# Side-chain replacements in a nanobody against the spore protease YyaC

The starting design is a 124-residue nanobody (VHH) modelled against a mostly helical face of the clostridial spore protease YyaC. All structures and binding outcomes here are computed, not measured.

Target sequence: MNKAKSNYKDPLAYYKLAYFLKNYINNDTIIVCIGTDRYIGDCLGPLVGTLLKCKHFPLPVYGTISDPIHALNIESKLNKINLLHPHKNIIGIDACLGDLETIGDIQVRDFPVHPGKGVGKSLPDVGNSSIIGIVDSNNNEDLFNNTSNNIRLNLVLSMAEVILYSLIHSYYLYYNNIFTDI

Starting nanobody: QVQLQESGGGLVQAGGSLRLSCTTSGFTVSDNASSWFRQAPGEEREFVGEIFVPIDITRYADSVKGRFTISRDNAKNTFYLQMNSLKTEDTAVYYCARIYYEGDTYEGVTYDPWGQGTQVTVSS

This is the structural model for those sequences.
């Protein structure tokens, strides 16, 4: 299992992330974004999905602010997606919690998103590859349900923009490989 | 040899506008992403904005967003930085740089080469 990582504040973040992603994106790829707009920490995926649609990203995108994919509908939505796109490659996108020093880090990985892992829910894995953003700390979370809304929307939106440009640039890099001799 | 040369700097009154040019040789602006940086006296070089091609997606530092615009001219092999509503804190040496992929790993993304810089001075 391979992964790449960069913090959203790095001006080269989306170039670094795109260079990894170019190996997992092609014309048969679909993007599946997980989350809701109910909590700021859970809206990373839907923001990316919405931004991709706004930019007219050329691959299918599922999961937006207005049409989210979340714990209550994920099984039904994934069943429909798999019927519409049999044998397609899926990149799953979600937010997660991590150590305090890792807040703002974005990881791109060659393995699925595991939704609900941080809250103990049994939900289906999403994708063949994945993008996650660490939006908050998991300190003290084991003892108490951390529902604190201390996450700035600017953080999540800034991270969503890096993920957006990573996907756009990775698709460009994929195309460049197809249409160049090297 | 890959080279970049900035030009178009000078003295301008606050609220004014200026357009910087970054002329490239040894690579094409149609195929390569590029960035603008600036450095004020006694400060570290700071990111201003970048453009990646061919789609012309741009990003800007918060301090210049809405005031600065990056563009390119493929025929002249030149990037531009249009600076509007200039403030005295925009006074700096402005550099352009190519975003370069070294090797086959994402860890090889860097800025190489850099231009020599052009001075912008904004007076009150």
């Amino acid at each position: 299992m391979n992964k790449a990582k960069s913090n959203y504040k790095d001006p080269l973040a989306y170039y670094k992330l795109a260079y990894f992603l170019k190996n997992y994106i092609n014309n048969d790829t679909i993007i599946v974004c997980i989350g809701t707009d109910r909590y700021i920490g859970d809206c990373l995926g839907p923001l990316v999905g919405t931004l991709l649609k706004c930019k007219h990203f050329p691959l299918p995108v599922y999961g937006t602010i207005s049409d989210p994919i979340h714990a209550l509908n994920i099984e039904s939505k994934l069943n429909k997606i798999n019927l519409l796109h049999p044998h397609k490659n899926i990149i799953g996108i979600d937010a997660c919690l991590g150590d305090l020093e890792t807040i703002g880090d974005i990881q791109v990985r060659d393995f699925p998103v595991h939704p609900g892992k941080g809250v103990g829910k049994s939900l289906p894995d999403v994708g063949n590859s994945s993008i996650i953003g660490i939006v908050d700390s998991n300190n003290n979370e084991d003892l108490f349900n951390n529902t604190s809304n201390n996450i700035r929307l600017n953080l999540v939106l800034s991270m969503a923009e890096v993920i957006l440009y990573s996907l756009i640039h990775s698709y460009y890099l994929y195309y460049n490989n197809i249409f160049t001799d090297i | 040899q890959v080279q970049l040369q900035e030009s178009g700097g000078g003295l301008v009154q606050a609220g004014g506008s200026l357009r910087l040019s970054c002329t490239t040789s040894g690579f094409t602006v149609s195929d390569n992403a590029s960035s603008w940086f600036r450095q004020a006296p006694g400060e570290e070089r700071e990111f201003v904005g970048e453009i990646f091609v061919p789609i012309d997606i741009t990003r800007y530092a918060d301090s210049v967003k809405g005031r600065f615009t990056i563009s390119r001219d493929n025929a002249k092999n030149t990037f531009y930085l249009q600076m509007n509503s200039l403030k005295t804190e925009d006074t700096a040496v402005y550099y352009c740089a190519r975003i370069y992929y070294e090797g086959d790993t994402y860890e090889g993304v860097t800025y190489d080469p850099w231009g020599q810089g052009t001075q912008v001075t904004v007076s009150s």

Numbering runs sequentially along each chain, without an antibody scheme. In CDR2, Glu50, Phe52, Pro54, Ile57 and Arg59 cover target Tyr14, Tyr15 and the helix from Tyr165 to Tyr172. In CDR3, Ile99, Tyr101, Tyr106, Val109 and Tyr111 lie along target Leu12, Tyr15, Lys16 and Tyr19, while framework Phe47 rests on target Pro11. Each trial modifies the best design so far, called the baseline.

## 1. T58L

T58L replaces a CDR2 threonine that only grazes target Tyr165. With this replacement, predicted affinity stays about where it was, and the baseline is kept. Leucine makes the same marginal contact, suggesting that this side chain contributes little.

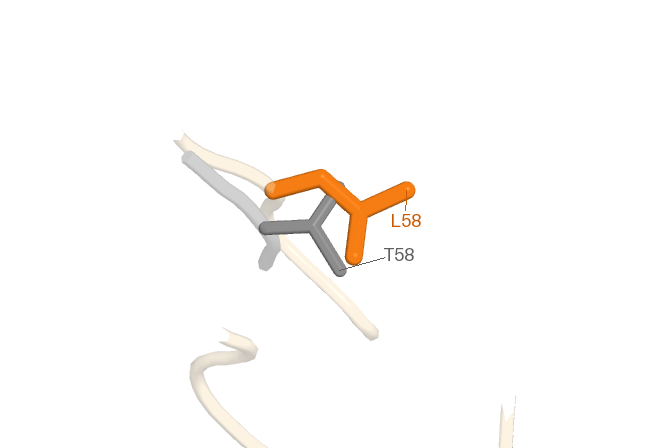
The T58L site, with the old side chain gray and the new one orange; target residues, blue in other close-ups, are too distant to be drawn. Each close-up shows one of several predicted models, with close polar atoms joined by dashes; the text follows the consensus of the predictions, so the two can differ.

## 2. F52N

F52N replaces a CDR2 ring lying against target Tyr14, Tyr15, Tyr165, Ile168 and His169. Due to this replacement, the modelled interaction is reinforced, and the variant becomes the baseline. Asn52 hydrogen-bonds to target Tyr14, Tyr15 and His169. Although aromatic, these residues carry polar groups, which an amide probably satisfies better than a phenyl ring.

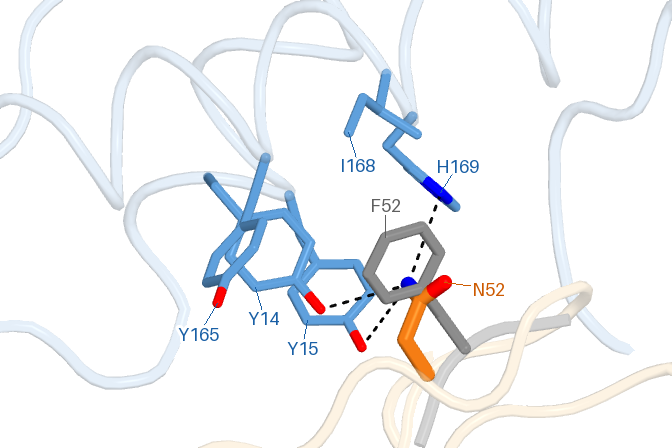
F52N with target Tyr14, Tyr15, Tyr165, Ile168 and His169.

## 3. N32M/P54R/Y111Q

Asn32 in CDR1 has no steady target contact, Pro54 in CDR2 rests on target Tyr172, and Tyr111 in CDR3 covers target Leu12. For N32M/P54R/Y111Q, predicted binding improves, and all three replacements are carried forward.

Arg54 keeps the contact with target Tyr172, while Met32 and Gln111 have no consistent partner. Binder Ile55 gains packing against target Ile168 and His169, although binder Asn52 loses its bond to the latter. No single replacement can be credited.

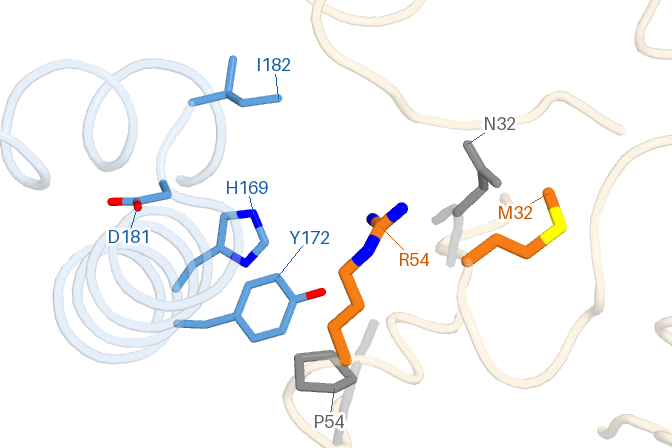
P54R and N32M with target His169, Tyr172, Asp181 and Ile182.

## 4. R59L/T110D

Arg59 in CDR2 hydrogen-bonds to the backbone of target Pro11 and leans on target Tyr14; Thr110 in CDR3 has no steady contact. The R59L/T110D variant is predicted to associate far less readily than the baseline and is set aside.

Leu59 touches target Tyr14 and Tyr165 but cannot supply the hydrogen bond, and binder Glu50 loses its hold on target Tyr15. These losses may explain the drop, though the new charge on Asp110 could contribute.

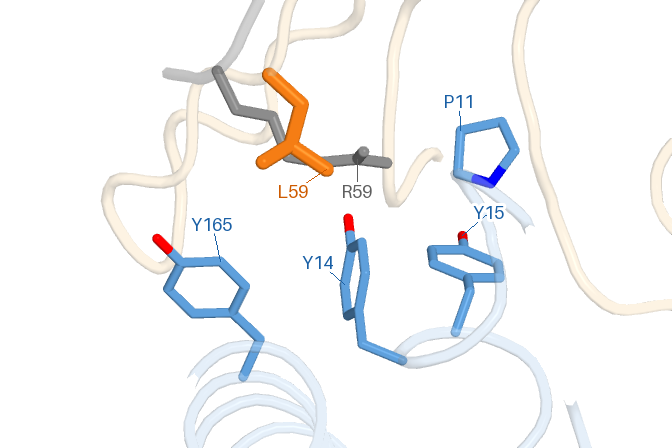
R59L with target Pro11, Tyr14, Tyr15 and Tyr165.

## 5. V29F/Q111Y

Neither Val29 in CDR1 nor Gln111 in CDR3 steadily touches the target. V29F/Q111Y pushes predicted binding upward, and both replacements enter the baseline.

The restored Tyr111 again covers target Leu12, whereas Phe29 finds no partner. Binder Asn52 regains its bond to target His169, and binder Tyr106 bonds to the backbone of target Lys5. Shielding the leucine with a ring plausibly helps, but an indirect effect of Phe29 cannot be excluded.

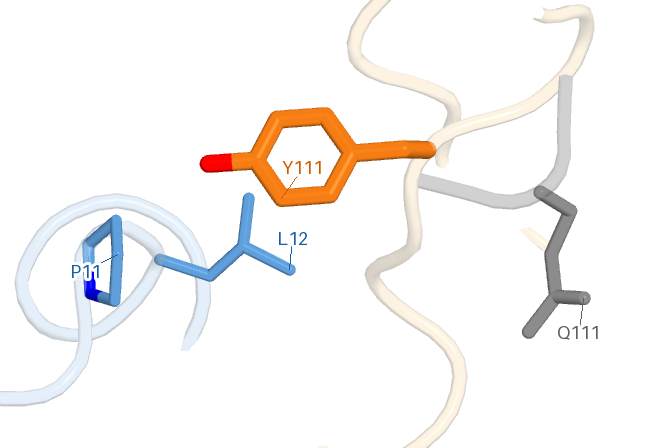
Q111Y with target Pro11 and Leu12, the old binder laid onto the new pose.

## 6. E50W/Y101M

Glu50 in CDR2 hydrogen-bonds to target Tyr14 and Tyr15, while Tyr101 in CDR3 lies against target Tyr19 and bonds to target His169. With E50W/Y101M, predicted affinity falls sharply, and the baseline stands.

The variant cannot be placed reliably on the target, so its contacts are unknown. Bulky tryptophan probably cannot substitute for a carboxylate serving two tyrosines, but its effect is not separated from that of Met101.

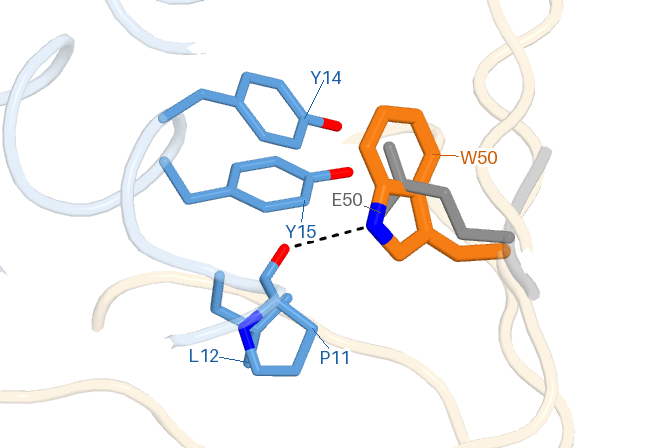
E50W with target Pro11, Leu12, Tyr14 and Tyr15.

## 7. R54P

R54P returns proline to CDR2 in place of an arginine that both touches and hydrogen-bonds to target Tyr172. The modelled interaction is essentially undisturbed, and the baseline keeps Arg54. Proline preserves the packing alone, so the hydrogen bond appears to be worth little here.

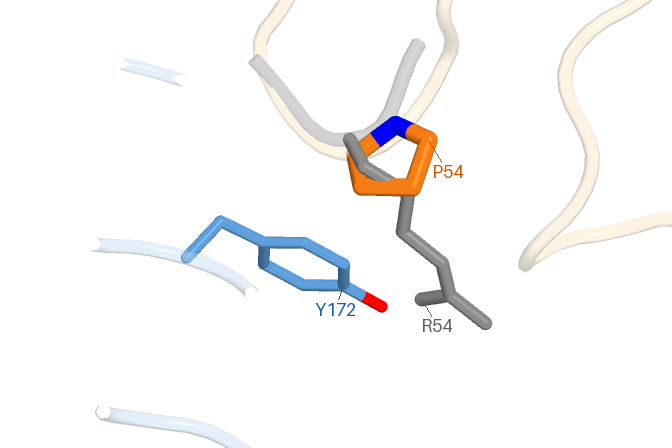
R54P with target Tyr172.

## 8. I57F/I99V

Ile57 in CDR2 meets target Tyr165, and Ile99 in CDR3 sits against target Leu12 and Tyr15. Under I57F/I99V, predicted binding suffers, so both isoleucines stay.

Phe57 adds a contact with target Tyr14 and Val99 keeps both partners, but binder Asn52 loses its bond to target His169. The larger ring may crowd the polar network, or the shorter valine may fit more loosely.

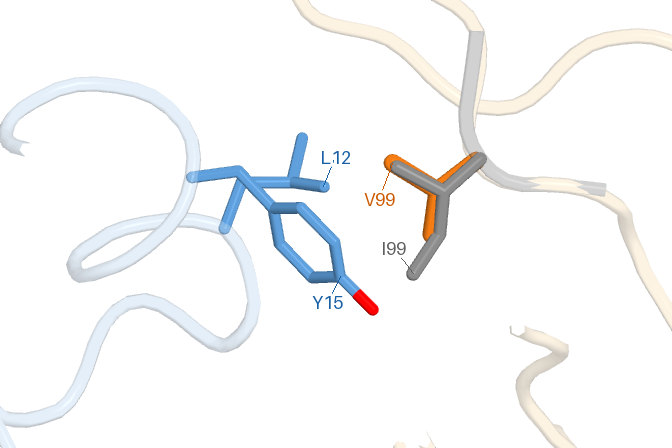
I99V with target Leu12 and Tyr15.

## 9. N52S/Y111F

Binder Asn52 bonds to target Tyr14, Tyr15 and His169, and binder Tyr111 covers target Leu12. The N52S/Y111F variant is expected to associate far less readily than the baseline and is dropped.

Ser52 scarcely reaches those three partners, and binder Glu50 loses its bonds to both tyrosines. Phe111 still covers target Leu12 and adds Pro11. The short serine is therefore the likelier cause, although it is not tested alone.

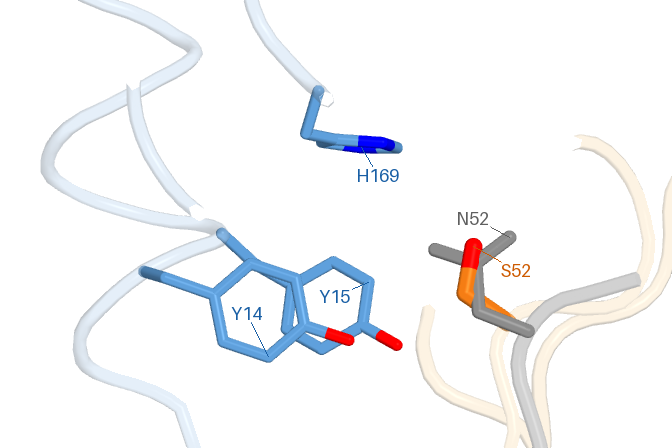
N52S with target Tyr14, Tyr15 and His169.

## 10. I99Y

I99Y puts a ring in place of the CDR3 isoleucine against target Leu12 and Tyr15. It pushes computed binding downward and is not kept. Tyr99 retains target Tyr15 and bonds to His169 but leaves Leu12, while binder Asn52 loses its bond to target Tyr15. A compact aliphatic side chain seems to fit this space better.

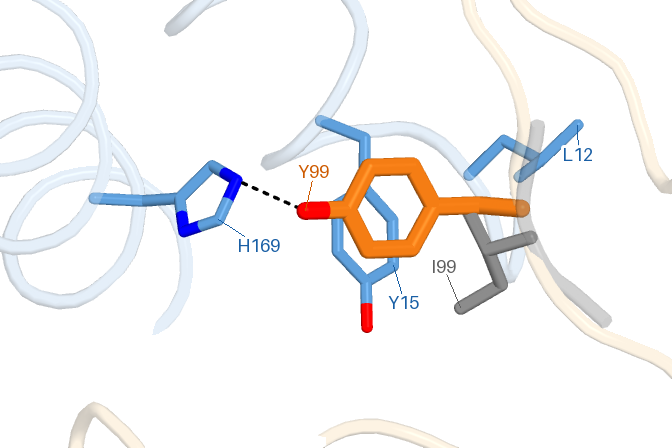
I99Y with target Leu12, Tyr15 and His169.

## 11. Y100R/Y111D

In CDR3, Tyr100 has no steady target contact, and Tyr111 covers target Leu12. With Y100R/Y111D, predicted affinity falls steeply, leaving the baseline unchanged.

Neither new residue holds the target, the pose shifts, and binder Tyr106 loses target Ala4 and Lys5. Aspartate is probably a poor neighbour for the leucine, and Arg100 may also disturb the loop.

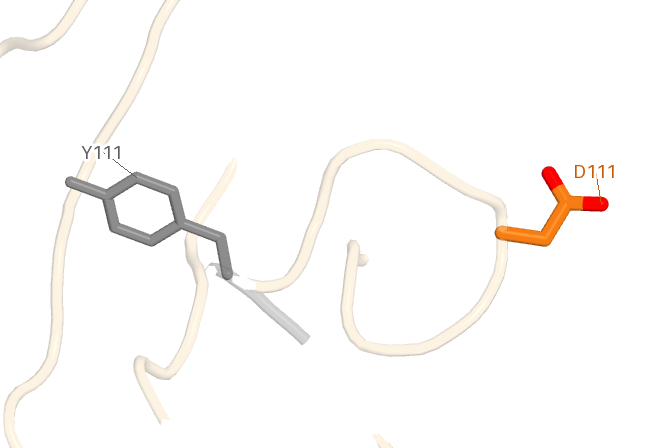
Y111D, the old binder laid onto the new pose, with no target residue near enough to be drawn.

## 12. Y111H

Y111H changes only the CDR3 ring over target Leu12. Due to this replacement, the modelled interaction is undermined, and Tyr111 stays. His111 makes no lasting contact, and the bonds from binder Asn52 to target His169 and from binder Tyr106 to target Lys5 disappear. A larger, less polar ring appears preferable, which suggests that trial 3 improves despite Y111Q.

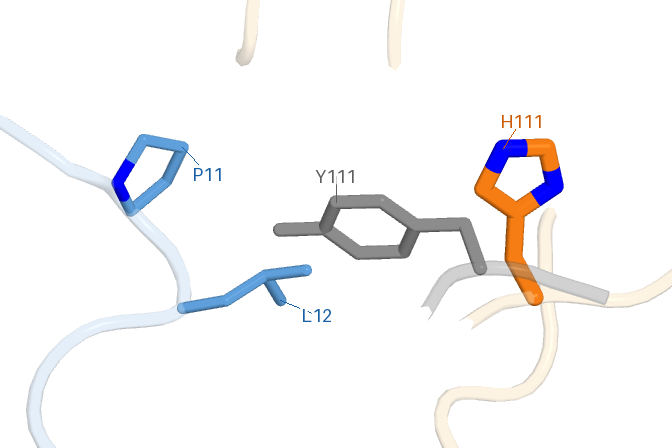
Y111H with target Pro11 and Leu12.

## 13. Y101L

Y101L replaces the CDR3 tyrosine that lies against target Tyr19 and bonds to target His169. Predicted binding improves, and the variant becomes the baseline.

Leu101 keeps target Tyr19 and also meets the target's C-terminal Asp181 and Ile182. Binder Arg54 trades its bond to target Tyr172 for a salt bridge with Asp181 and a bond to the Ile182 backbone. The smaller leucine probably makes room for the target's tail to settle against both loops.

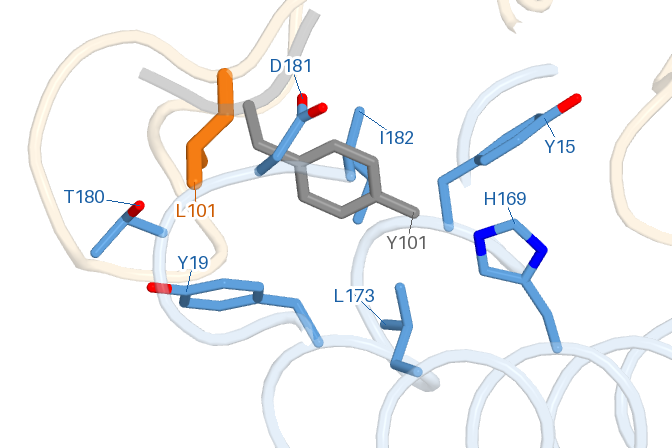
Y101L with target Tyr15, Tyr19, His169, Leu173, Thr180, Asp181 and Ile182.

## 14. R54W/D104L/Y106I

Binder Arg54 holds the target's tail and rests on its His169 and Tyr172. In CDR3, Asp104 grazes target Tyr19, and Tyr106 engages target Ala4, Lys5, Lys16 and Tyr19. The R54W/D104L/Y106I variant is predicted to associate less readily than the baseline and is not adopted.

Trp54 keeps the helix contacts, but both it and binder Leu101 lack contact with the tail. Ile106 retains only target Lys16, and Leu104 merely brushes target Lys22. Losses at either binder position 54 or 106 could account for the decline.

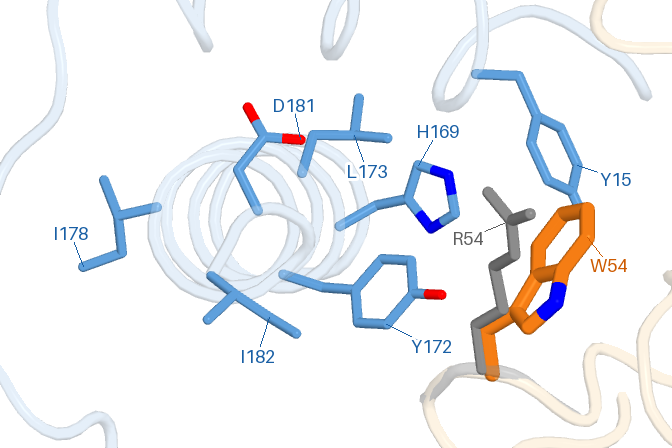
R54W with nearby target residues, including His169, Tyr172, Asp181 and Ile182.

## 15. R54F/D104F

R54F/D104F again replaces the arginine holding the target's tail and the aspartate near target Tyr19, this time retaining binder Tyr106. The pair pushes predicted binding downward, and the baseline stands.

Phe54 rests on target His169 and Tyr172 but cannot form a salt bridge, and Phe104 has no steady partner. Binder Leu101 also loses target Asp181. Together with trial 14, this suggests that the charge pairing matters, although both trials also replace Asp104.

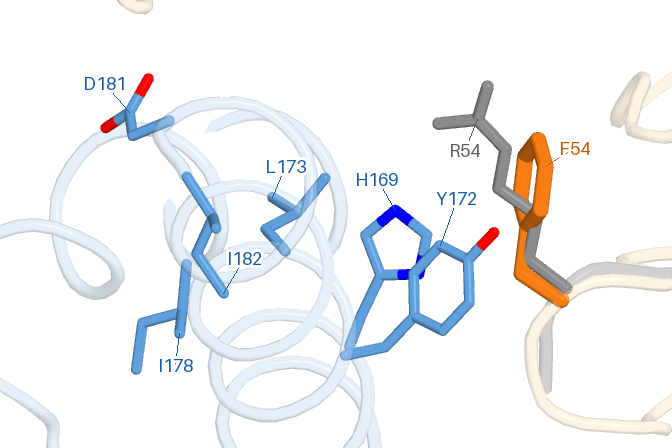
R54F with target His169, Tyr172, Leu173, Ile178, Asp181 and Ile182.

## The final design and what the target favors

The best design is the trial 13 variant, which differs from the start by V29F/N32M/F52N/P54R/Y101L. It is predicted to bind far better than the start, and its interface is modelled with confidence.

Final nanobody: QVQLQESGGGLVQAGGSLRLSCTTSGFTFSDMASSWFRQAPGEEREFVGEINVRIDITRYADSVKGRFTISRDNAKNTFYLQMNSLKTEDTAVYYCARIYLEGDTYEGVTYDPWGQGTQVTVSS

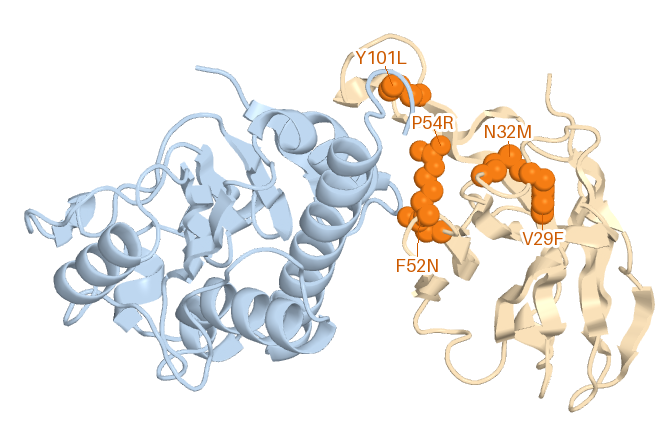
The final complex, with the target pale blue, the binder pale orange and the side chains that differ from the start as orange spheres.

The predictions favor a polar centre in CDR2, where Glu50 and Asn52 bond to target Tyr14 and Tyr15, and Asn52 also reaches target His169. Nearby, binder Arg59 bonds to the backbone of target Pro11. In CDR3 they favor hydrophobic packing, with Ile99 and the Tyr111 ring on target Leu12, and Tyr106 across target Ala4, Lys16 and Tyr19. Binder Leu101 and a positively charged Arg54 engage the target's tail, although arginine shows no clear advantage over proline while position 101 is tyrosine. The contacts do not establish a role for binder Phe29 or Met32.

Single replacements argue against phenylalanine at binder position 52, tyrosine at 99 or 101, and histidine at 111. With less certainty, because the replacements come in combination, the predictions also disfavor tryptophan at 50, serine at 52, aromatic residues at 54, leucine at 59, isoleucine at 106 and aspartate at 111.